User: The target is a Rap1a immunity protein domain-containing protein from Alphaproteobacteria: MRRGSICLPLAALFAAAMSSPASAASGDMTVATFLSKYDALLKKGLFALGSADAKLLKAEGEAAGEAYSARLRADKAAGRAPHSCPPPRGRLSQNEFIRGVQQYPSASRGQVTLKMAVADLMRKKFPC
The starting design is a 72-residue minibinder: MKKKKKKKKKEAKKMLEEEYKEYQENQREKEEALENGDEDRALDLFMKGIMNEFFSGGDKDLYEKEMKKLDE

Backbone model:
């Protein structure tokens, strides 16, 4: 096993783990980590609903969503143009979110956080 | 074997119902915020609700499909 043998620099792996330790859900989970855990949960099916990973993914997605709404509120309070223009009853379903993050090339998914992905998807779906 | 499988289905059904209830409460609160003109809260609830339930996703058709599987 590669406990001490890493194909990538240890600093790079450690930096990715340190960027968002997620002990409190932050929305800084990467798309790569999100999709890895999501795919594993799909293989388990409905019996995974109460698992720690299912709760983690939900909490990280919620944190990313909350960060985005705070961004829109802050821009509005500062008189800045909004990043996106969702209508009051607009929707962004979980399936739309999943398909959206799946569009990131595999090589870039470790560099995209859920916060970034939410912002990208909101801008694409609800342009001003 | 049959009893164990039935117990697992009952537990999965309960968890799915709880997840869908959380989604429904979020949507109810969002509509209340909109009716009260509280656009900031409505946006917060919308953004929070994106990751409602992992398998039901807050999509009624998906919820009904998953509940149907559990009744099979």
């Amino acid at each position: 096993m590669r406990r001490g043998s890493i194909c990538l620099p240890l600093a790079a792996l450690f930096a990715a783990a340190m960027s968002s330790p997620a002990s409190a859900a932050s929305g800084d989970m990467t798309v790569a980590t999100f999709l890895s855990k999501y795919d594993a949960l799909l293989k388990k099916g409905l019996f995974a609903l109460g698992s720690a990973d299912a709760k983690l993914l939900k909490a990280e997605g919620e944190a990313a969503g909350e960060a985005y709404s705070a961004r829109l509120r802050a821009d509005k309070a500062a008189g800045r143009a909004p990043h996106s223009c969702p209508p009051p009853r607009g929707r962004l379903s979980q399936n739309e979110f999943i398909r959206g993050v799946q569009q990131y090339p595999s090589a870039s998914r470790g560099q995209v956080t859920l916060k970034m992905a939410v912002a990208d998807l909101m801008r694409k779906k609800f342009p001003c | 074997m049959k009893k164990k499988k039935k117990k697992k289905k009952k537990e999965a059904k309960k968890m799915l119902e709880e997840e869908y209830k959380e989604y429904q409460e979020n949507q109810r609160e969002k509509e209340e915020a909109l009716e009260n003109g509280d656009e900031d809260r409505a946006l917060d609830l919308f953004m929070k609700g994106i990751m409602n339930e992992f398998f039901s996703g807050g999509d009624k058709d998906l919820y009904e499909k998953e509940m149907k599987k559990l009744d099979e």
Where do they meet?

Model: The binder's second helix lies across a largely nonpolar target surface that includes Y38, Y68, L92, F97 and M122, with charged K58, R73, K76, R89 and R91 around it. Its first helix reaches target F47 and L49. All structures here, and every gain, loss or neutral effect, are computational estimates rather than measurements.

User: Is predicted binding enhanced by the binder mutation G57K?

Model: No, it is predicted to be essentially unaltered. G57, in the second helix, has no stable partner, and lysine only grazes target R91. The starting design remains the current lead.

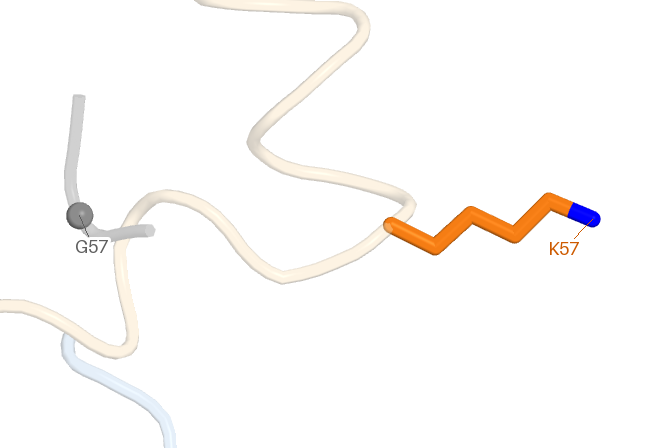
G57K, with no target residue near enough to draw; close-ups show old side chains in gray, new ones in orange and target residues in blue. Throughout, dashed lines are the polar contacts of just the one model drawn; a bond that most other predictions lack is treated as absent in the text.

User: Would Y23S be expected to raise or lower binding?

Model: Neither, most likely. This first-helix tyrosine only brushes target R91, and serine makes no lasting contact, so there seems little to lose. The mutation is not kept.

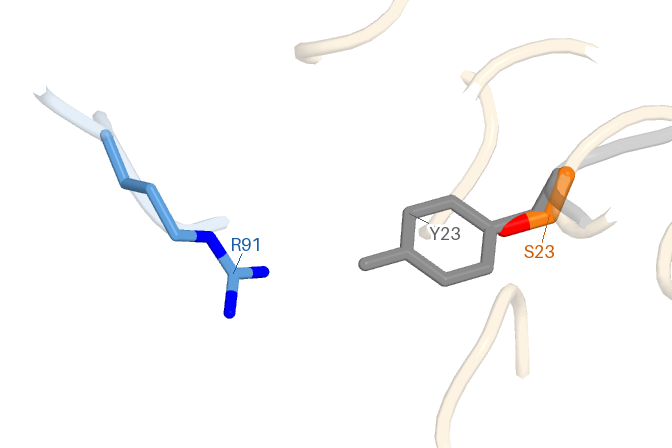
Y23S beside target R91.

User: How does K48V change binding in the model?

Model: It boosts predicted binding, and this candidate becomes the current lead. Lysine, in the second helix, rests against target E62 without a salt bridge; valine touches both E62 and E66. A compact side chain may fit better against the nonpolar stems of these glutamates.

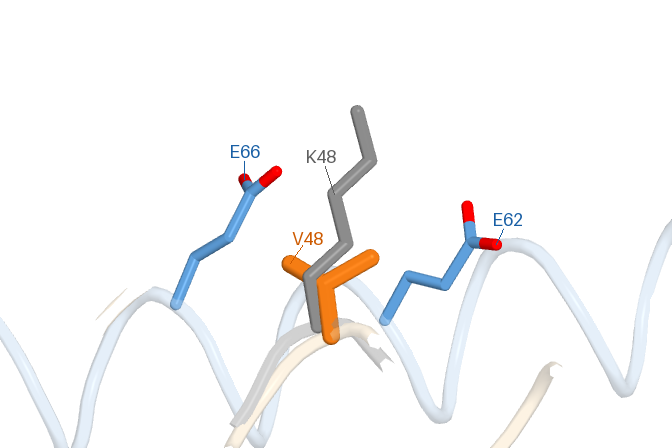
K48V with target E62 and E66.

User: Is M47W predicted to enhance binding?

Model: No, predicted binding is diminished, so M47 stays. Methionine nestles among target G65, Y68, S69 and M122. Tryptophan reaches L92 and V118 and hydrogen-bonds to S69 and the G65 backbone, but loses Y68, while binder D40 loses its salt bridge to target K76. The rigid ring may suit this pocket less than a flexible chain.

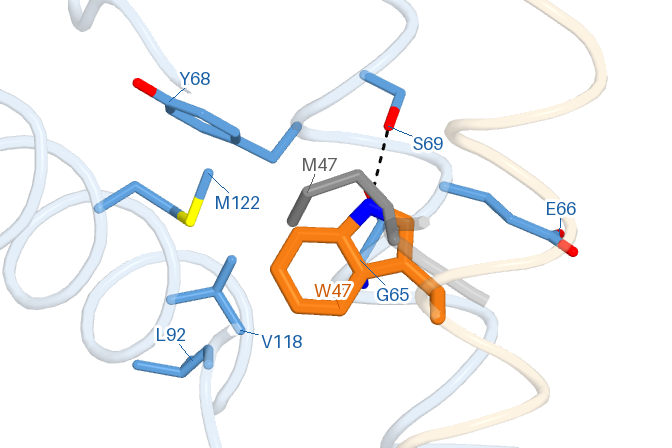
M47W among target G65, Y68, S69, L92, V118 and M122.

User: Would K8L with G57K be expected to raise or lower binding?

Model: Raise it, most likely, and both enter the current lead. In the first helix, leucine keeps lysine's contact with target F47 and adds L46, a natural nonpolar match. K57 sits near the like-charged target R91. The earlier neutral result for G57K points toward K8L, though K8L is never tried alone.

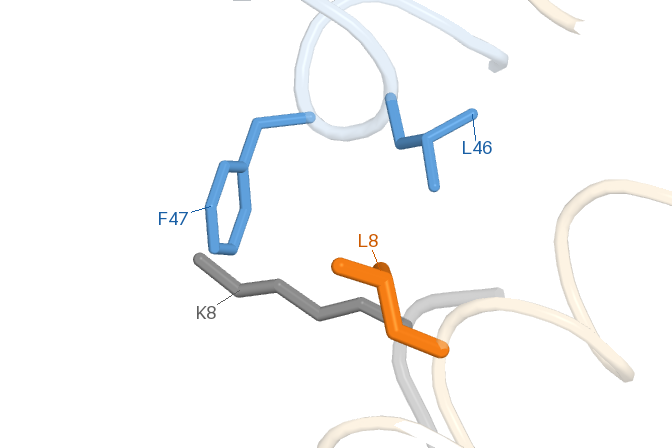
K8L with target L46 and F47.

User: What do F46W and K57L together do to computed binding?

Model: They erode it severely in the prediction, and both are dropped. Binder F46 lies against target G90, R91, M122 and F126; tryptophan keeps these, adding P86 and a hydrogen bond to the G90 backbone. L57 loses touch with the target, and binder contacts with target L46, L49 and E62 lapse. Neither mutation can be singled out.

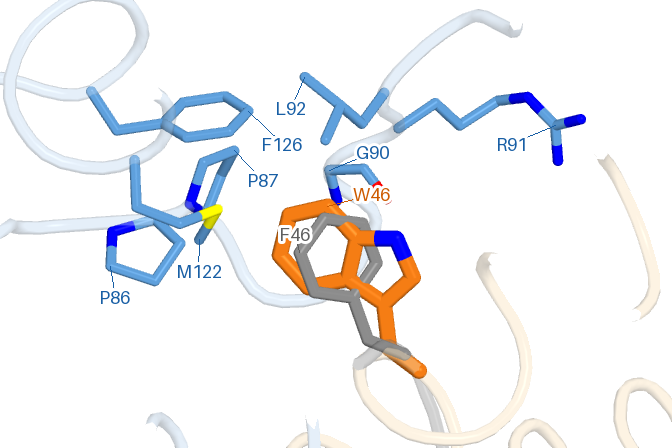
F46W near target P86, G90, R91, M122 and F126.

User: Is predicted binding enhanced by F54L?

Model: No, it is essentially unaltered in the model, and F54 stays. Leucine retains the ring's contacts with target Y38, Q94 and I98, giving up F97. A smaller nonpolar side chain apparently suffices.

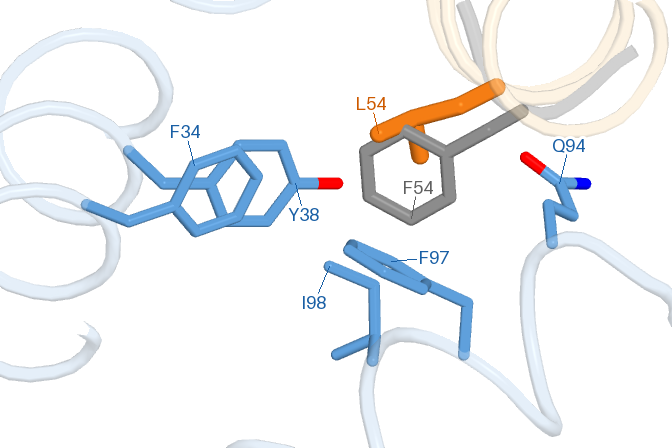
F54L among target Y38, Q94, F97 and I98.

User: Would E53Y be expected to raise or lower binding?

Model: Lower it sharply, most likely, so it is discarded. Glutamate forms a salt bridge with target R91, whereas tyrosine just skims Q94, and the binder shifts position. That charge pair may help hold the second helix in place.

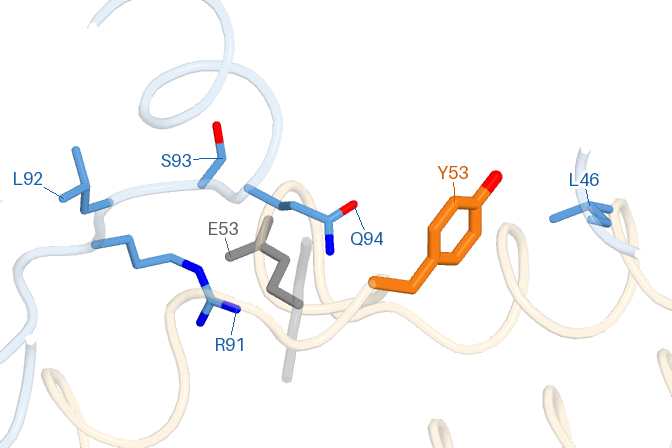
E53Y near target R91 and Q94.

User: How does I50K change modelled binding?

Model: It greatly erodes predicted binding, so I50 stays. Isoleucine sits against target L92 and F97; lysine keeps L92 but trades F97 for R91. A positive charge is probably costly between nonpolar residues and an arginine.

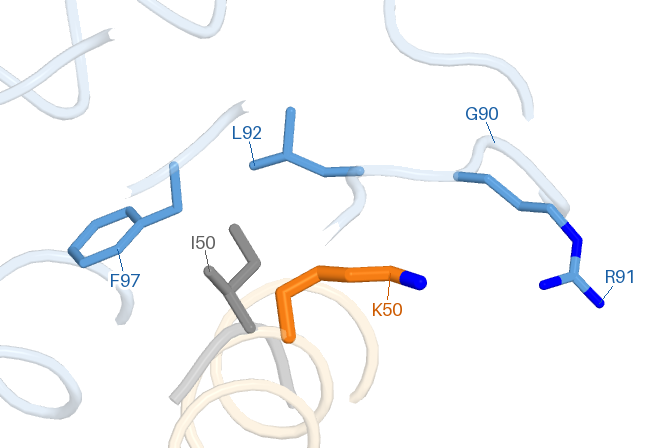
I50K with target R91, L92 and F97.

User: Is F46L predicted to enhance binding?

Model: No, computed binding is diminished, and the candidate is set aside. Leucine touches target P86 and G90 but gives up the ring's contacts with R91, M122 and F126.

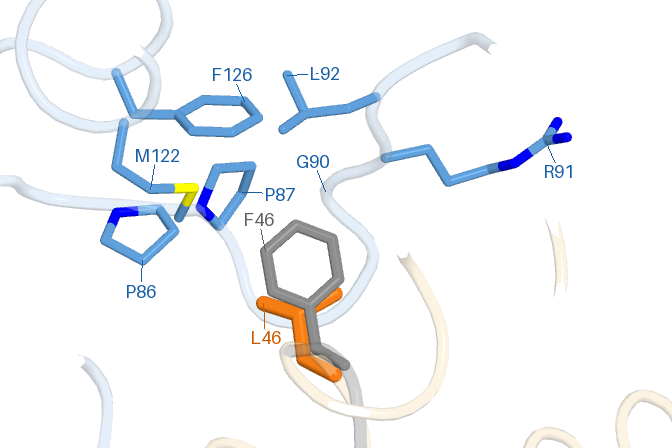
F46L near target P86, G90, R91, M122 and F126.

User: Would F46D be expected to raise or lower it?

Model: Neither; predicted binding is about the same, and F46 stays. Aspartate keeps only target R91, while binder E53 gains a hydrogen bond to the target's Q94 backbone. Since aspartate also loses M122 and F126, lost packing alone cannot explain the leucine result. A negative charge near R91 might compensate, though no salt bridge appears.

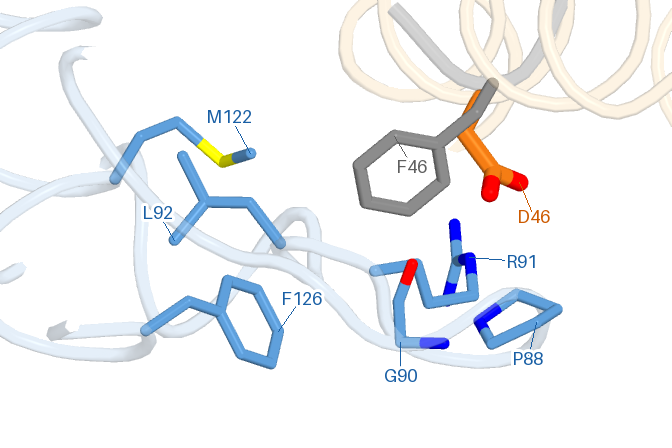
F46D near target R91, M122 and F126.

User: What does L43A do to binding in the model?

Model: It erodes predicted binding, so L43 is retained. Leucine, early in the second helix, covers target S69 and L72, while alanine scarcely reaches S69. With no other contact changing, lost packing is the likely cause.

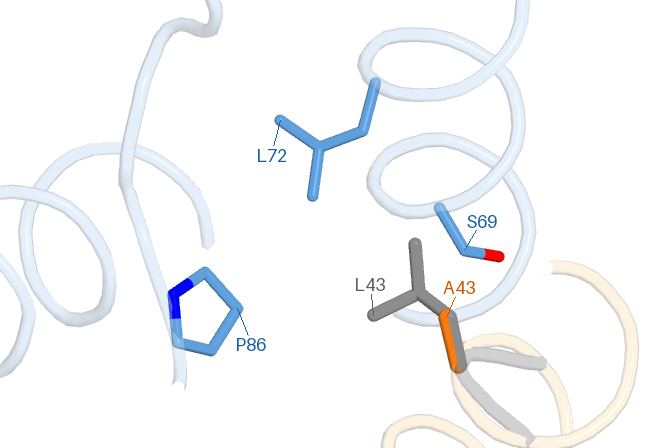
L43A with target S69 and L72.

User: Is computed binding enhanced by G58M?

Model: Yes, it is predicted to be enhanced, making this the current lead. Glycine merely grazes target Q94; methionine extends to Y38 and L42, and binder L62 also settles against L42. The added side chain seems to cover nonpolar surface that glycine leaves bare.

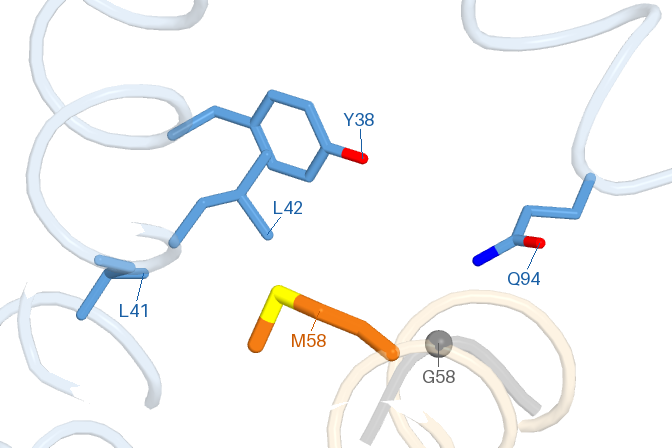
G58M with target Y38, L42 and Q94.

User: Would D59Y be expected to raise or lower binding?

Model: Raise it, most likely, and it joins the current lead. Aspartate touches only target L49. Tyrosine keeps that, adds A54 and hydrogen-bonds to the G50 backbone. A ring with a polar tip plausibly suits a loop offering both nonpolar surface and exposed backbone.

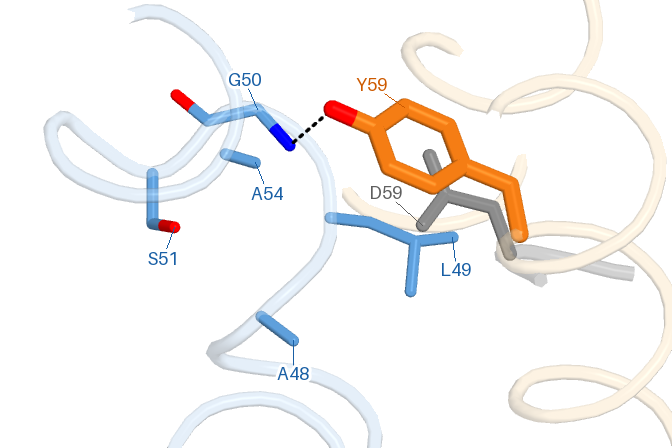
D59Y with target L49, G50 and A54.

User: How do E31V and E39L together change modelled binding?

Model: They leave predicted binding as is, and neither is kept. Valine removes the first helix's salt bridge to target R89, and binder position 39 has no stable contact either way. That peripheral bridge appears dispensable.

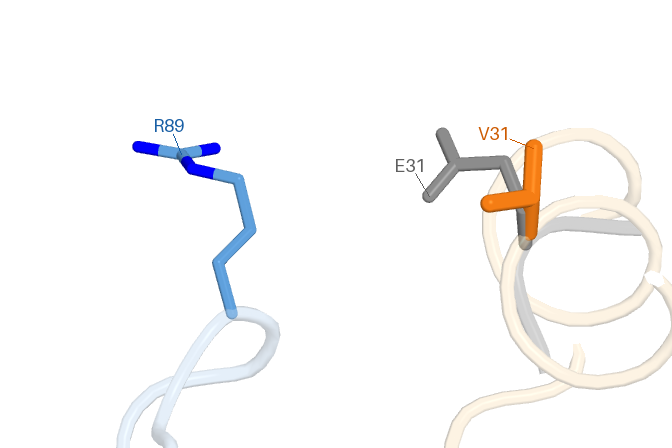
E31V near target R89.

User: Is F55M with K57R predicted to enhance binding?

Model: No, it is essentially unaltered in the prediction, so neither is adopted. Methionine keeps phenylalanine's contacts with target A54 and K58 but loses L57. Arginine lies against target Q94, as lysine does in the current lead. Both largely preserve the chemistry they replace.

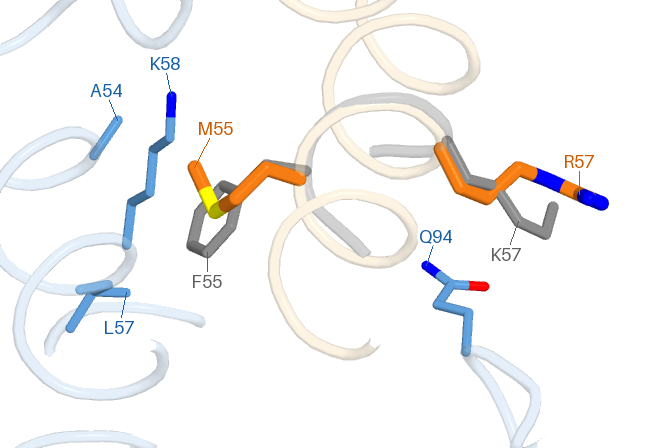
F55M and K57R with target A54, L57, K58 and Q94.

User: Which design is best overall, and what does this target want?

Model: The best carries K8L, K48V, G57K, G58M and D59Y: MKKKKKKLKKEAKKMLEEEYKEYQENQREKEEALENGDEDRALDLFMVGIMNEFFSKMYKDLYEKEMKKLDE

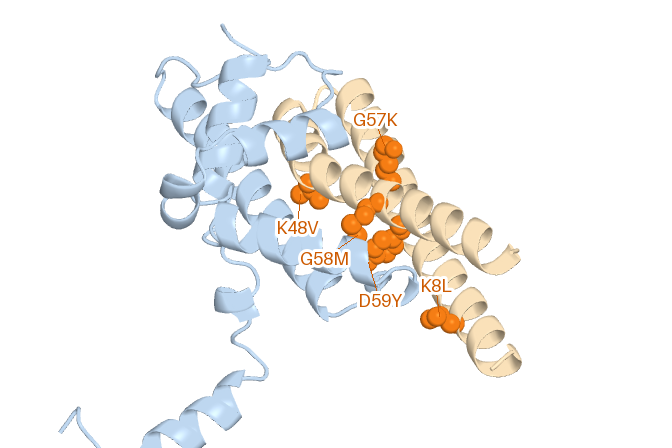
The final complex, with the target pale blue, the binder pale orange and side chains that differ from the start as orange spheres.

It is predicted to bind far better than the starting design, with a confidently modelled interface.

The predictions favor a nonpolar face on the binder's second helix: L43 against target L72, flexible M47 by Y68 and M122, compact V48 by E62 and E66, and I50 on L92 and F97. Position 54 accepts phenylalanine or leucine. They also favor extending that face with M58 on target Y38 and L42, Y59 at the L49–G50 loop, and probably L8 on L46 and F47.

Among the charges, binder E53 paired with target R91 appears important, unlike binder E31 with target R89. Binder position 46 follows no simple rule, with phenylalanine and aspartate faring alike and leucine worse. The predictions argue against alanine at 43, tryptophan at 47, lysine at 50, tyrosine at 53, and F46W combined with K57L.